Researcher: The target is a bacterial putative pre-16S rRNA nuclease, with this sequence: MNILGVDYGKNKIGLAWLQTSLDIILPFGLVIEKTREEQLRKLAKIIKEENIDKIVFGWPITLEDMTENKNTERIKKFAEDLYKLTNKEFEFVDERLTTAEARNMEGDASLDEKSAMLILKTFLDVK

The starting design is a 64-residue minibinder: NEMERRRREEMRRAIRELRREFRRKAKEKGDISEEEIRRLEKEFEERIRRGMRYRFEALAKELQ

Predicted structure:
Amino acid sequence: MNILGVDYGKNKIGLAWLQTSLDIILPFGLVIEKTREEQLRKLAKIIKEENIDKIVFGWPITLEDMTENKNTERIKKFAEDLYKLTNKEFEFVDERLTTAEARNMEGDASLDEKSAMLILKTFLDVK
Amino acid sequence: NEMERRRREEMRRAIRELRREFRRKAKEKGDISEEEIRRLEKEFEERIRRGMRYRFEALAKELQ
Repeated sequence: MNILGVDYGKNKIGLAWLQTSLDIILPFGLVIEKTREEQLRKLAKIIKEENIDKIVFGWPITLEDMTENKNTERIKKFAEDLYKLTNKEFEFVDERLTTAEARNMEGDASLDEKSAMLILKTFLDVK
Repeated sequence: NEMERRRREEMRRAIRELRREFRRKAKEKGDISEEEIRRLEKEFEERIRRGMRYRFEALAKELQ
């Protein structure tokens, strides 16, 4: 099973890939596009070409609020539109503390890719 | 050029790290045939190459 981790942002989308046979997580690139529609189109293409079965997004819930805000609504809408284009199931994981941890990760991957890797690690830890 | 050399060096490091992790996890699982091990290792290496291509293509587009 091929699972794509997605660190969604307005300008840059970080990607990570998980293959569930050995639970190995890899950095998997970036999507940098000027419009939301171009982001969706590029991701849909990657999902098809890479035979992705499932998508995992980060859910930025603050520790004190635990409520949805404009950012979570934006990410949720993006995920729903991506589902309409790909018909691939998605879910959310809590990413509240991943940014600081990503900055401390070793390796040559971008910060956005490292954040996506931590999203997938959280996904594995919950299962 | 220097940019291309850095990309190659990064690729080598990523593949070396993958192979180390792959061998560790395959040994822990213990029920994977040698044929399946070779197949998965090749698949993971190709995924590293494609991920780097996606990153560099995105960064190159941002510079335009």

How does it sit on the target?

Modeller: All structures and binding outcomes here come from computation, not measurement. The binder's second helix lies across the target's strands, with F44, R47, I48, Y54, A58 and L59 covering a hydrophobic stretch that includes target W17, L26, F28 and L30. Binder R47, R50 and Y54 also converge on target E50, while R55 pairs with target E113. On the first helix, F22, K25 and K29 gather around target L22, and E10 and R13 face target D108.

Researcher: With that design as the parent, what does Y54F do?

Modeller: Computed binding goes down. Phenylalanine still rests against target F28 and I46, but without the hydroxyl it loses the hydrogen bond and contact with target E50. That suggests the tyrosine's polar tip contributes something the ring cannot supply.

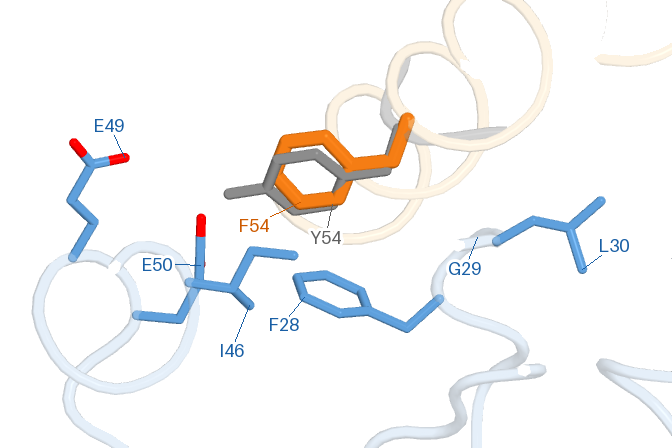
Y54F near target F28, I46 and E50, with the old side chain gray, the new one orange and target residues blue. Here and below, any dashes link polar atoms that lie close in one sampled model; the description keeps to bonds found in a majority of the models.

Researcher: What about K25T/A26M/R47H?

Modeller: This variant is a poorer predicted binder. The short T25 loses lysine's hydrogen bonds to the backbone of target L22 and D23. H47 stays against target W17 and F28 but lets go of E50. Binder M26 and F44 gain contact with target L22 as binder I32 loses it. Either polar loss could matter, but the mutations are not separated.

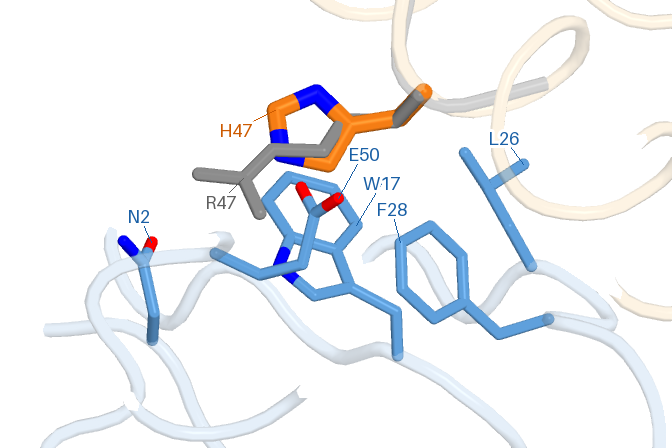
R47H beside target W17, F28 and E50.

Researcher: How does F44W fare?

Modeller: Predicted binding is weaker. The larger ring keeps target W17, Q19 and I24 and adds L26. Elsewhere, binder E21 and K25 pick up target I24, while binder K29 and I32 lose target L22. The extra bulk may shift how the binder sits around that loop.

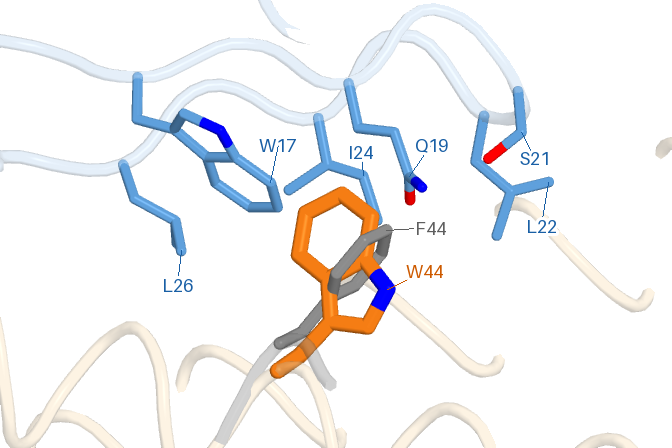
F44W among target W17, Q19, I24 and L26.

Researcher: And K25F/R55Y/A58L?

Modeller: Computed binding falls sharply, and the variant cannot be placed reliably on the target. In the parent, K25 bonds to the target backbone, R55 pairs with target E113, and the small A58 fits against target L30 and I32. Lost polar bonds and crowding are both plausible causes.

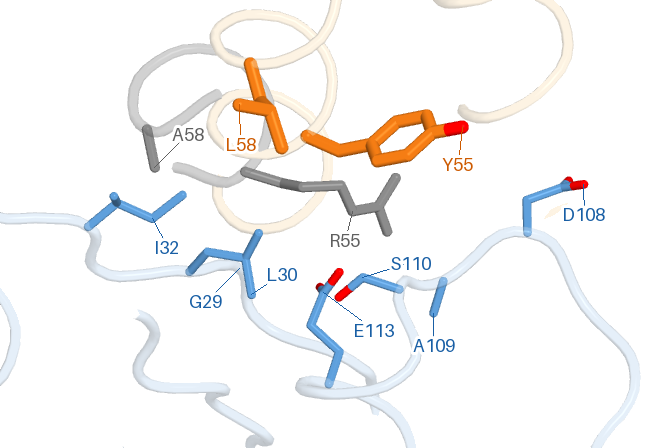
R55Y and A58L, with the variant laid onto the parent's pose, near target L30, I32 and E113.

Researcher: What happens with R47L?

Modeller: Predicted binding is essentially unchanged. Leucine gives up the salt bridge and backbone hydrogen bond to target E50, but keeps W17 and F28 and adds L26. Binder K25 also gains target I24. Added hydrophobic contact may offset the lost polar bonds. The starting design remains the parent.

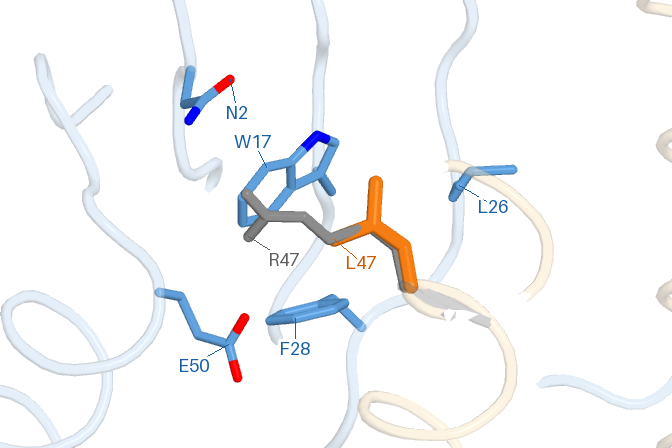
R47L beside target W17, L26, F28 and E50.

Researcher: What does E10D/K29L/R47D give?

Modeller: The predicted effect is strongly negative, and no dependable bound arrangement emerges. D47 puts an acid where arginine pairs with target E50, so repulsion is a reasonable guess. However, D10 also shortens the acid facing target D108, and L29 alters a contact with target L22.

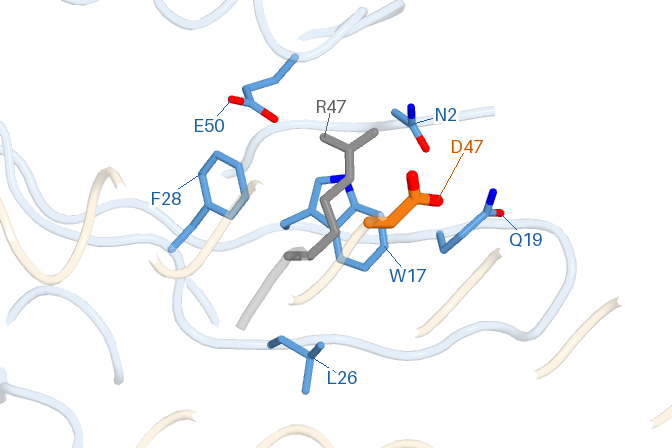
R47D with target W17, F28 and E50.

Researcher: How about E10A?

Modeller: Computed binding stays about level. Alanine removes a negative charge near target D108 while still touching that residue, and binder R55 gains target A109. Relieving the repulsion is apparently not enough in itself.

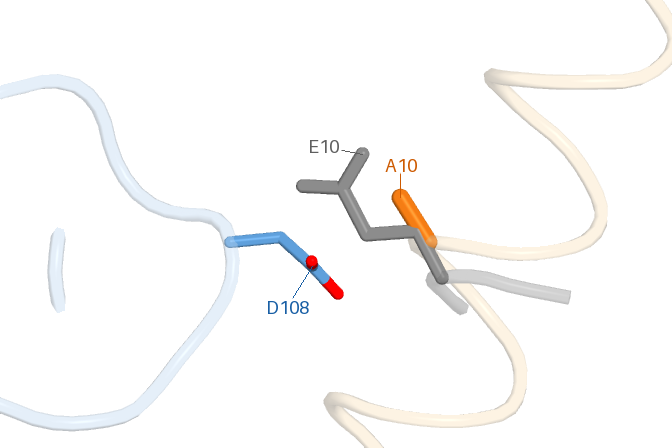
E10A next to target D108.

Researcher: And R47H/Y54M/E57R?

Modeller: Predicted binding is greatly reduced. H47 keeps target W17 and F28, and M54 keeps target F28 and I46, but both positions lose their bonds to target E50. Position 57 has no stable contact before or after. The loosened hold on E50 is a likely contributor.

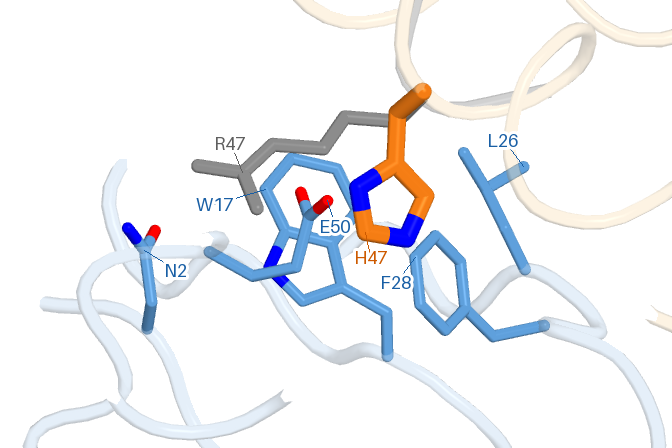
R47H near target W17, F28 and E50.

Researcher: What is the effect of K61M?

Modeller: There is little change in predicted binding. Near the end of the second helix, the salt bridge to target E33 disappears and methionine finds no lasting partner. That charge pair seems dispensable, as salt bridges exposed to water often are.

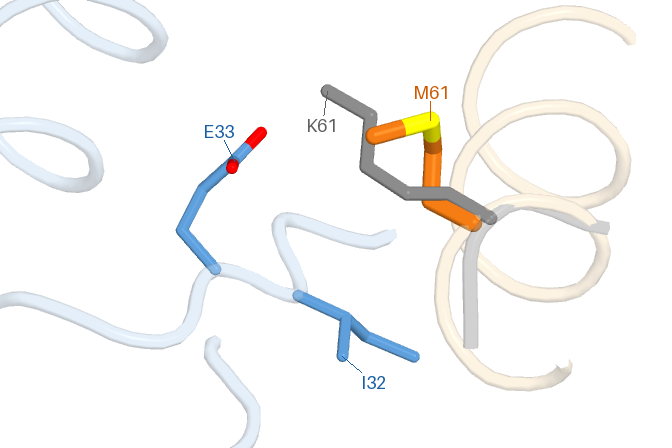
K61M near target I32 and E33.

Researcher: And E43S?

Modeller: The predicted effect is neutral. This second-helix glutamate only grazes target N2, W17 and Q19, and serine makes no persistent contact, so there is probably little to lose.

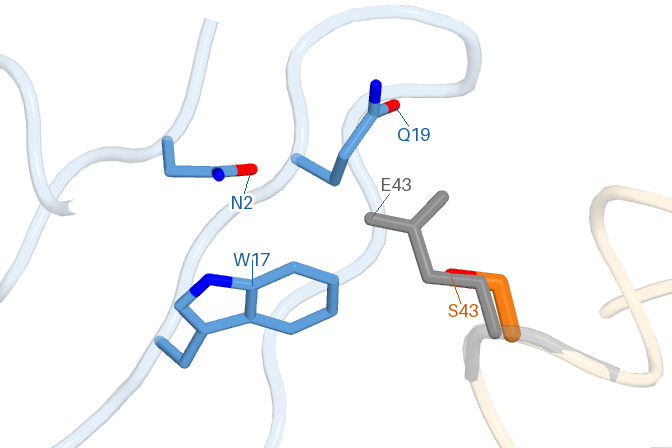
E43S with target N2, W17 and Q19.

Researcher: How does F44N/R47K/R50H compare?

Modeller: It is a better predicted binder and becomes the parent. N44 keeps target W17 but gives up Q19 and I24. K47 retains target W17, F28 and the salt bridge to E50. Binder H50 trades a salt bridge with target E50 for a hydrogen bond and adds contact with F28, while binder L40 gains target S21. Histidine may suit this junction of an aromatic ring and an acid, but no single mutation can take the credit.

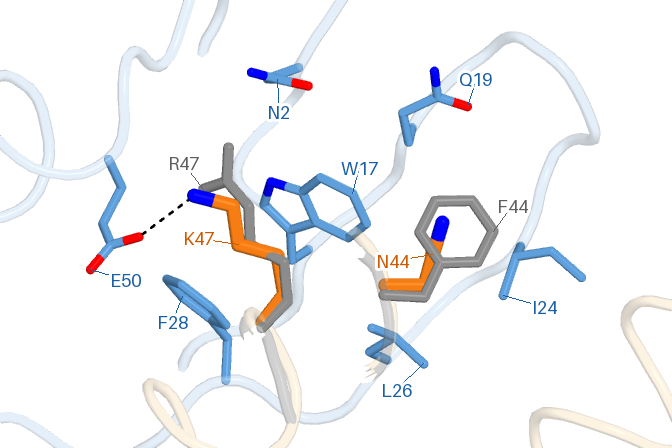
R47K and F44N beside target W17, Q19, I24, F28 and E50.

Researcher: On that parent, what does K29D/N44V/E62K do?

Modeller: Predicted binding is much weaker. K62 turns a salt bridge with target K12 into a meeting of positive charges. D29 nearly loses target L22, and binder K25 loses its backbone bond to target D23. V44 adds target L26 alongside W17. The charge reversals look the likelier causes, though neither is isolated.

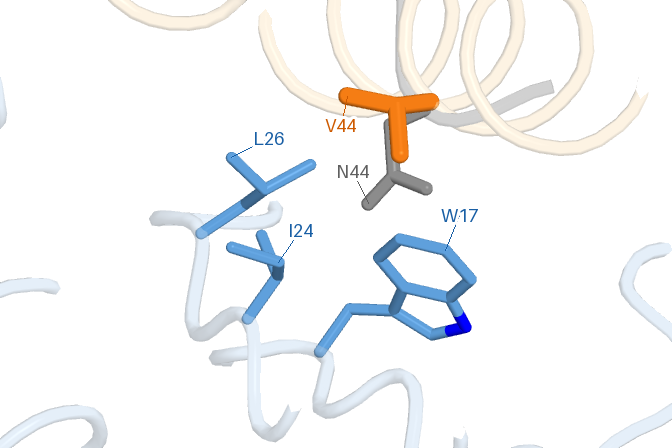
N44V among target W17, I24 and L26.

Researcher: What about A14E?

Modeller: Computed binding hardly moves. This first-helix alanine has no regular partner, and glutamate only brushes target P27 and A109. Binder R55 shifts from target L30 to A109. Position 14 appears peripheral, and the mutation is not kept.

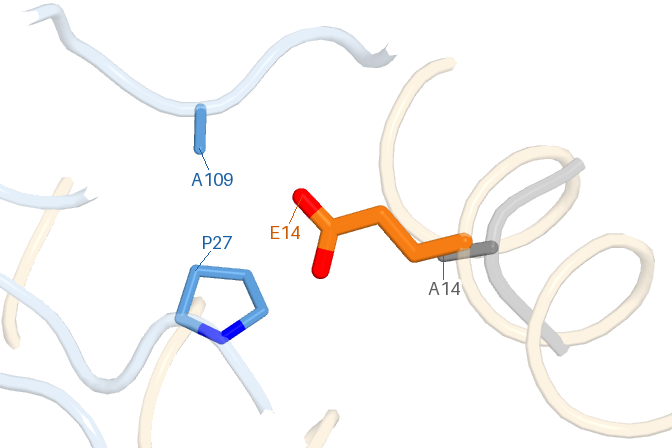
A14E near target P27 and A109.

Researcher: And I32R/Y54A/E62N?

Modeller: This is a far poorer predicted binder, with no trustworthy placement. The mutations replace a binder loop residue touching target L22, strip the tyrosine from target F28, I46 and E50, and remove the charge that pairs with target K12. Given Y54F, losing the tyrosine probably accounts for some of the drop.

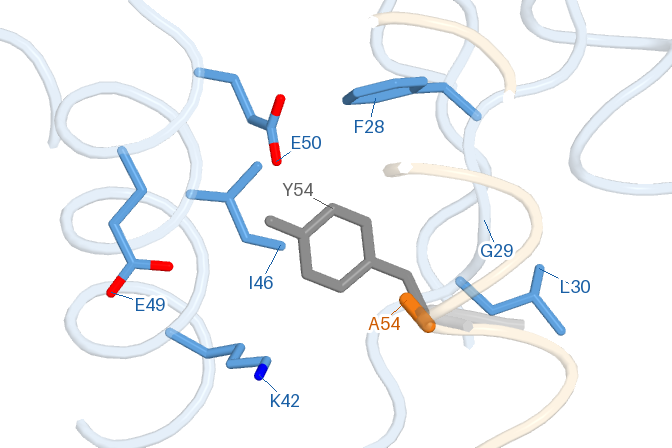
Y54A, with the variant laid onto the parent's pose, near target F28, I46 and E50.

Researcher: What comes of K25R?

Modeller: Predicted binding is about the same. Arginine keeps target I24 and the bond to the D23 backbone, and exchanges packing against L22 for a hydrogen bond to its backbone. Either long, basic side chain seems able to serve here, and the parent retains lysine.

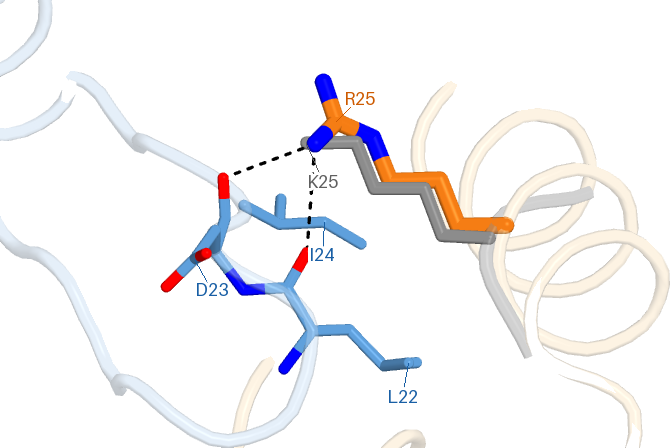
K25R beside target L22, D23 and I24.

Researcher: How does Y54M do by itself?

Modeller: Computed binding drops steeply. Methionine reaches target F28 and I46 but offers no hydrogen bond to E50, and binder H50 also loses its packing against that glutamate. A flexible hydrophobic chain appears to be a poor substitute for a rigid ring that holds a hydroxyl in place.

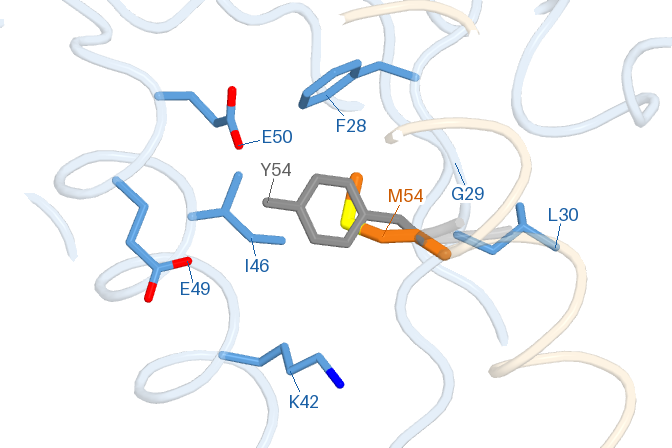
Y54M with target F28, I46 and E50.

Researcher: And E10Q?

Modeller: Predicted binding is improved, and this variant becomes the parent. Glutamine stays against target D108 without the like charge, and binder R55 moves from target L30 to A109. Alanine also removes the charge, yet brings no gain on the earlier parent. Glutamine's length and polar amide may therefore matter, or the different background may; the contacts do not settle it.

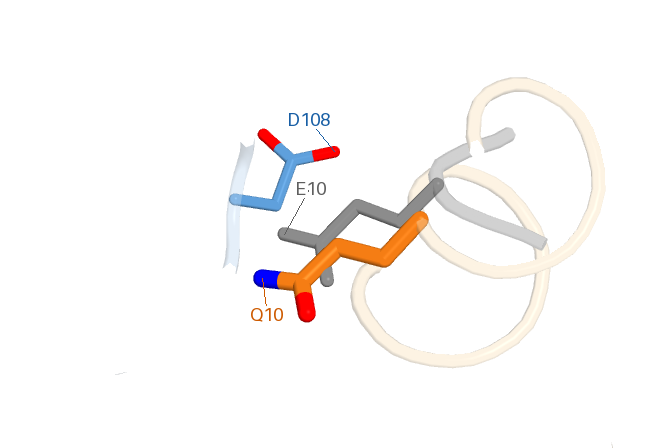
E10Q next to target D108.

Researcher: What does R13K/H50R/Y54N do?

Modeller: It has a large negative effect on predicted binding. K13 loses the salt bridge to target D108, and N54 only skims target F28, G29 and L30, leaving I46 and E50. Binder R50 keeps target F28 and forms a salt bridge with target E50, and binder R55 regains target L30, evidently without compensating. The result fits the other replacements of Y54, although the accompanying mutations may contribute.

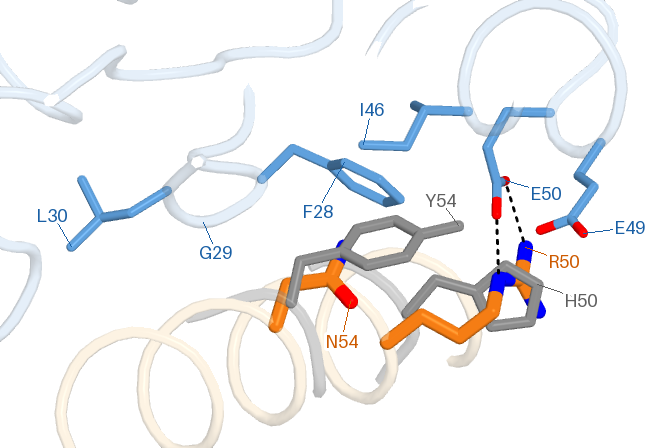
Y54N and H50R near target F28, I46 and E50.

Researcher: Which design comes out best overall?

Modeller: The one carrying E10Q/F44N/R47K/R50H, which is a better predicted binder than the start and has a confidently modelled interface. Its sequence is: NEMERRRREQMRRAIRELRREFRRKAKEKGDISEEEIRRLEKENEEKIRHGMRYRFEALAKELQ

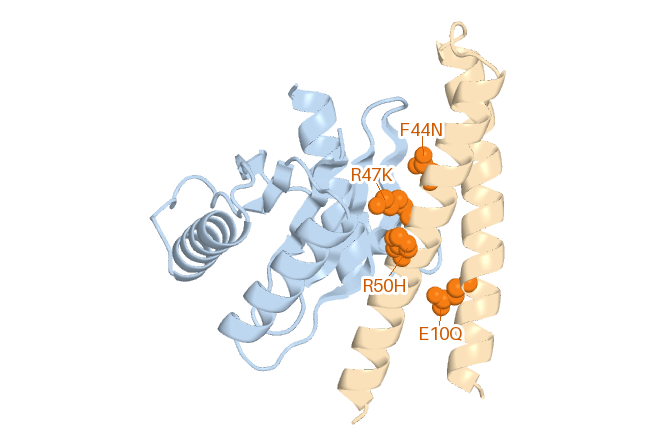
The whole final complex, with the target pale blue, the binder pale orange and side chains that differ from the start as orange spheres.

Researcher: So what does this target want from a binder?

Modeller: The predictions favor a helix that covers the hydrophobic strand surface while offering polar bonds to target E50. The clearest preference is tyrosine at binder position 54, with its ring against target F28 and I46 and its hydroxyl on E50. Nearby, N44, K47 and H50 are favored as a set. Position 47 accepts a long basic residue or, in the starting design, leucine. Binder I48, A58 and L59 complete the hydrophobic face, though none is tested alone.

On the first helix, the predictions favor glutamine at 10 facing target D108, with R13 retained beside it, and lysine or arginine at 25 to reach the target backbone. Positions 14, 43 and 61 tolerate the changes tried.

They argue against replacing Y54 or putting tryptophan at 44. More tentatively, since the evidence comes from combined mutations, they disfavor acids at 29 and 47 and a positive charge at 62, opposite target K12.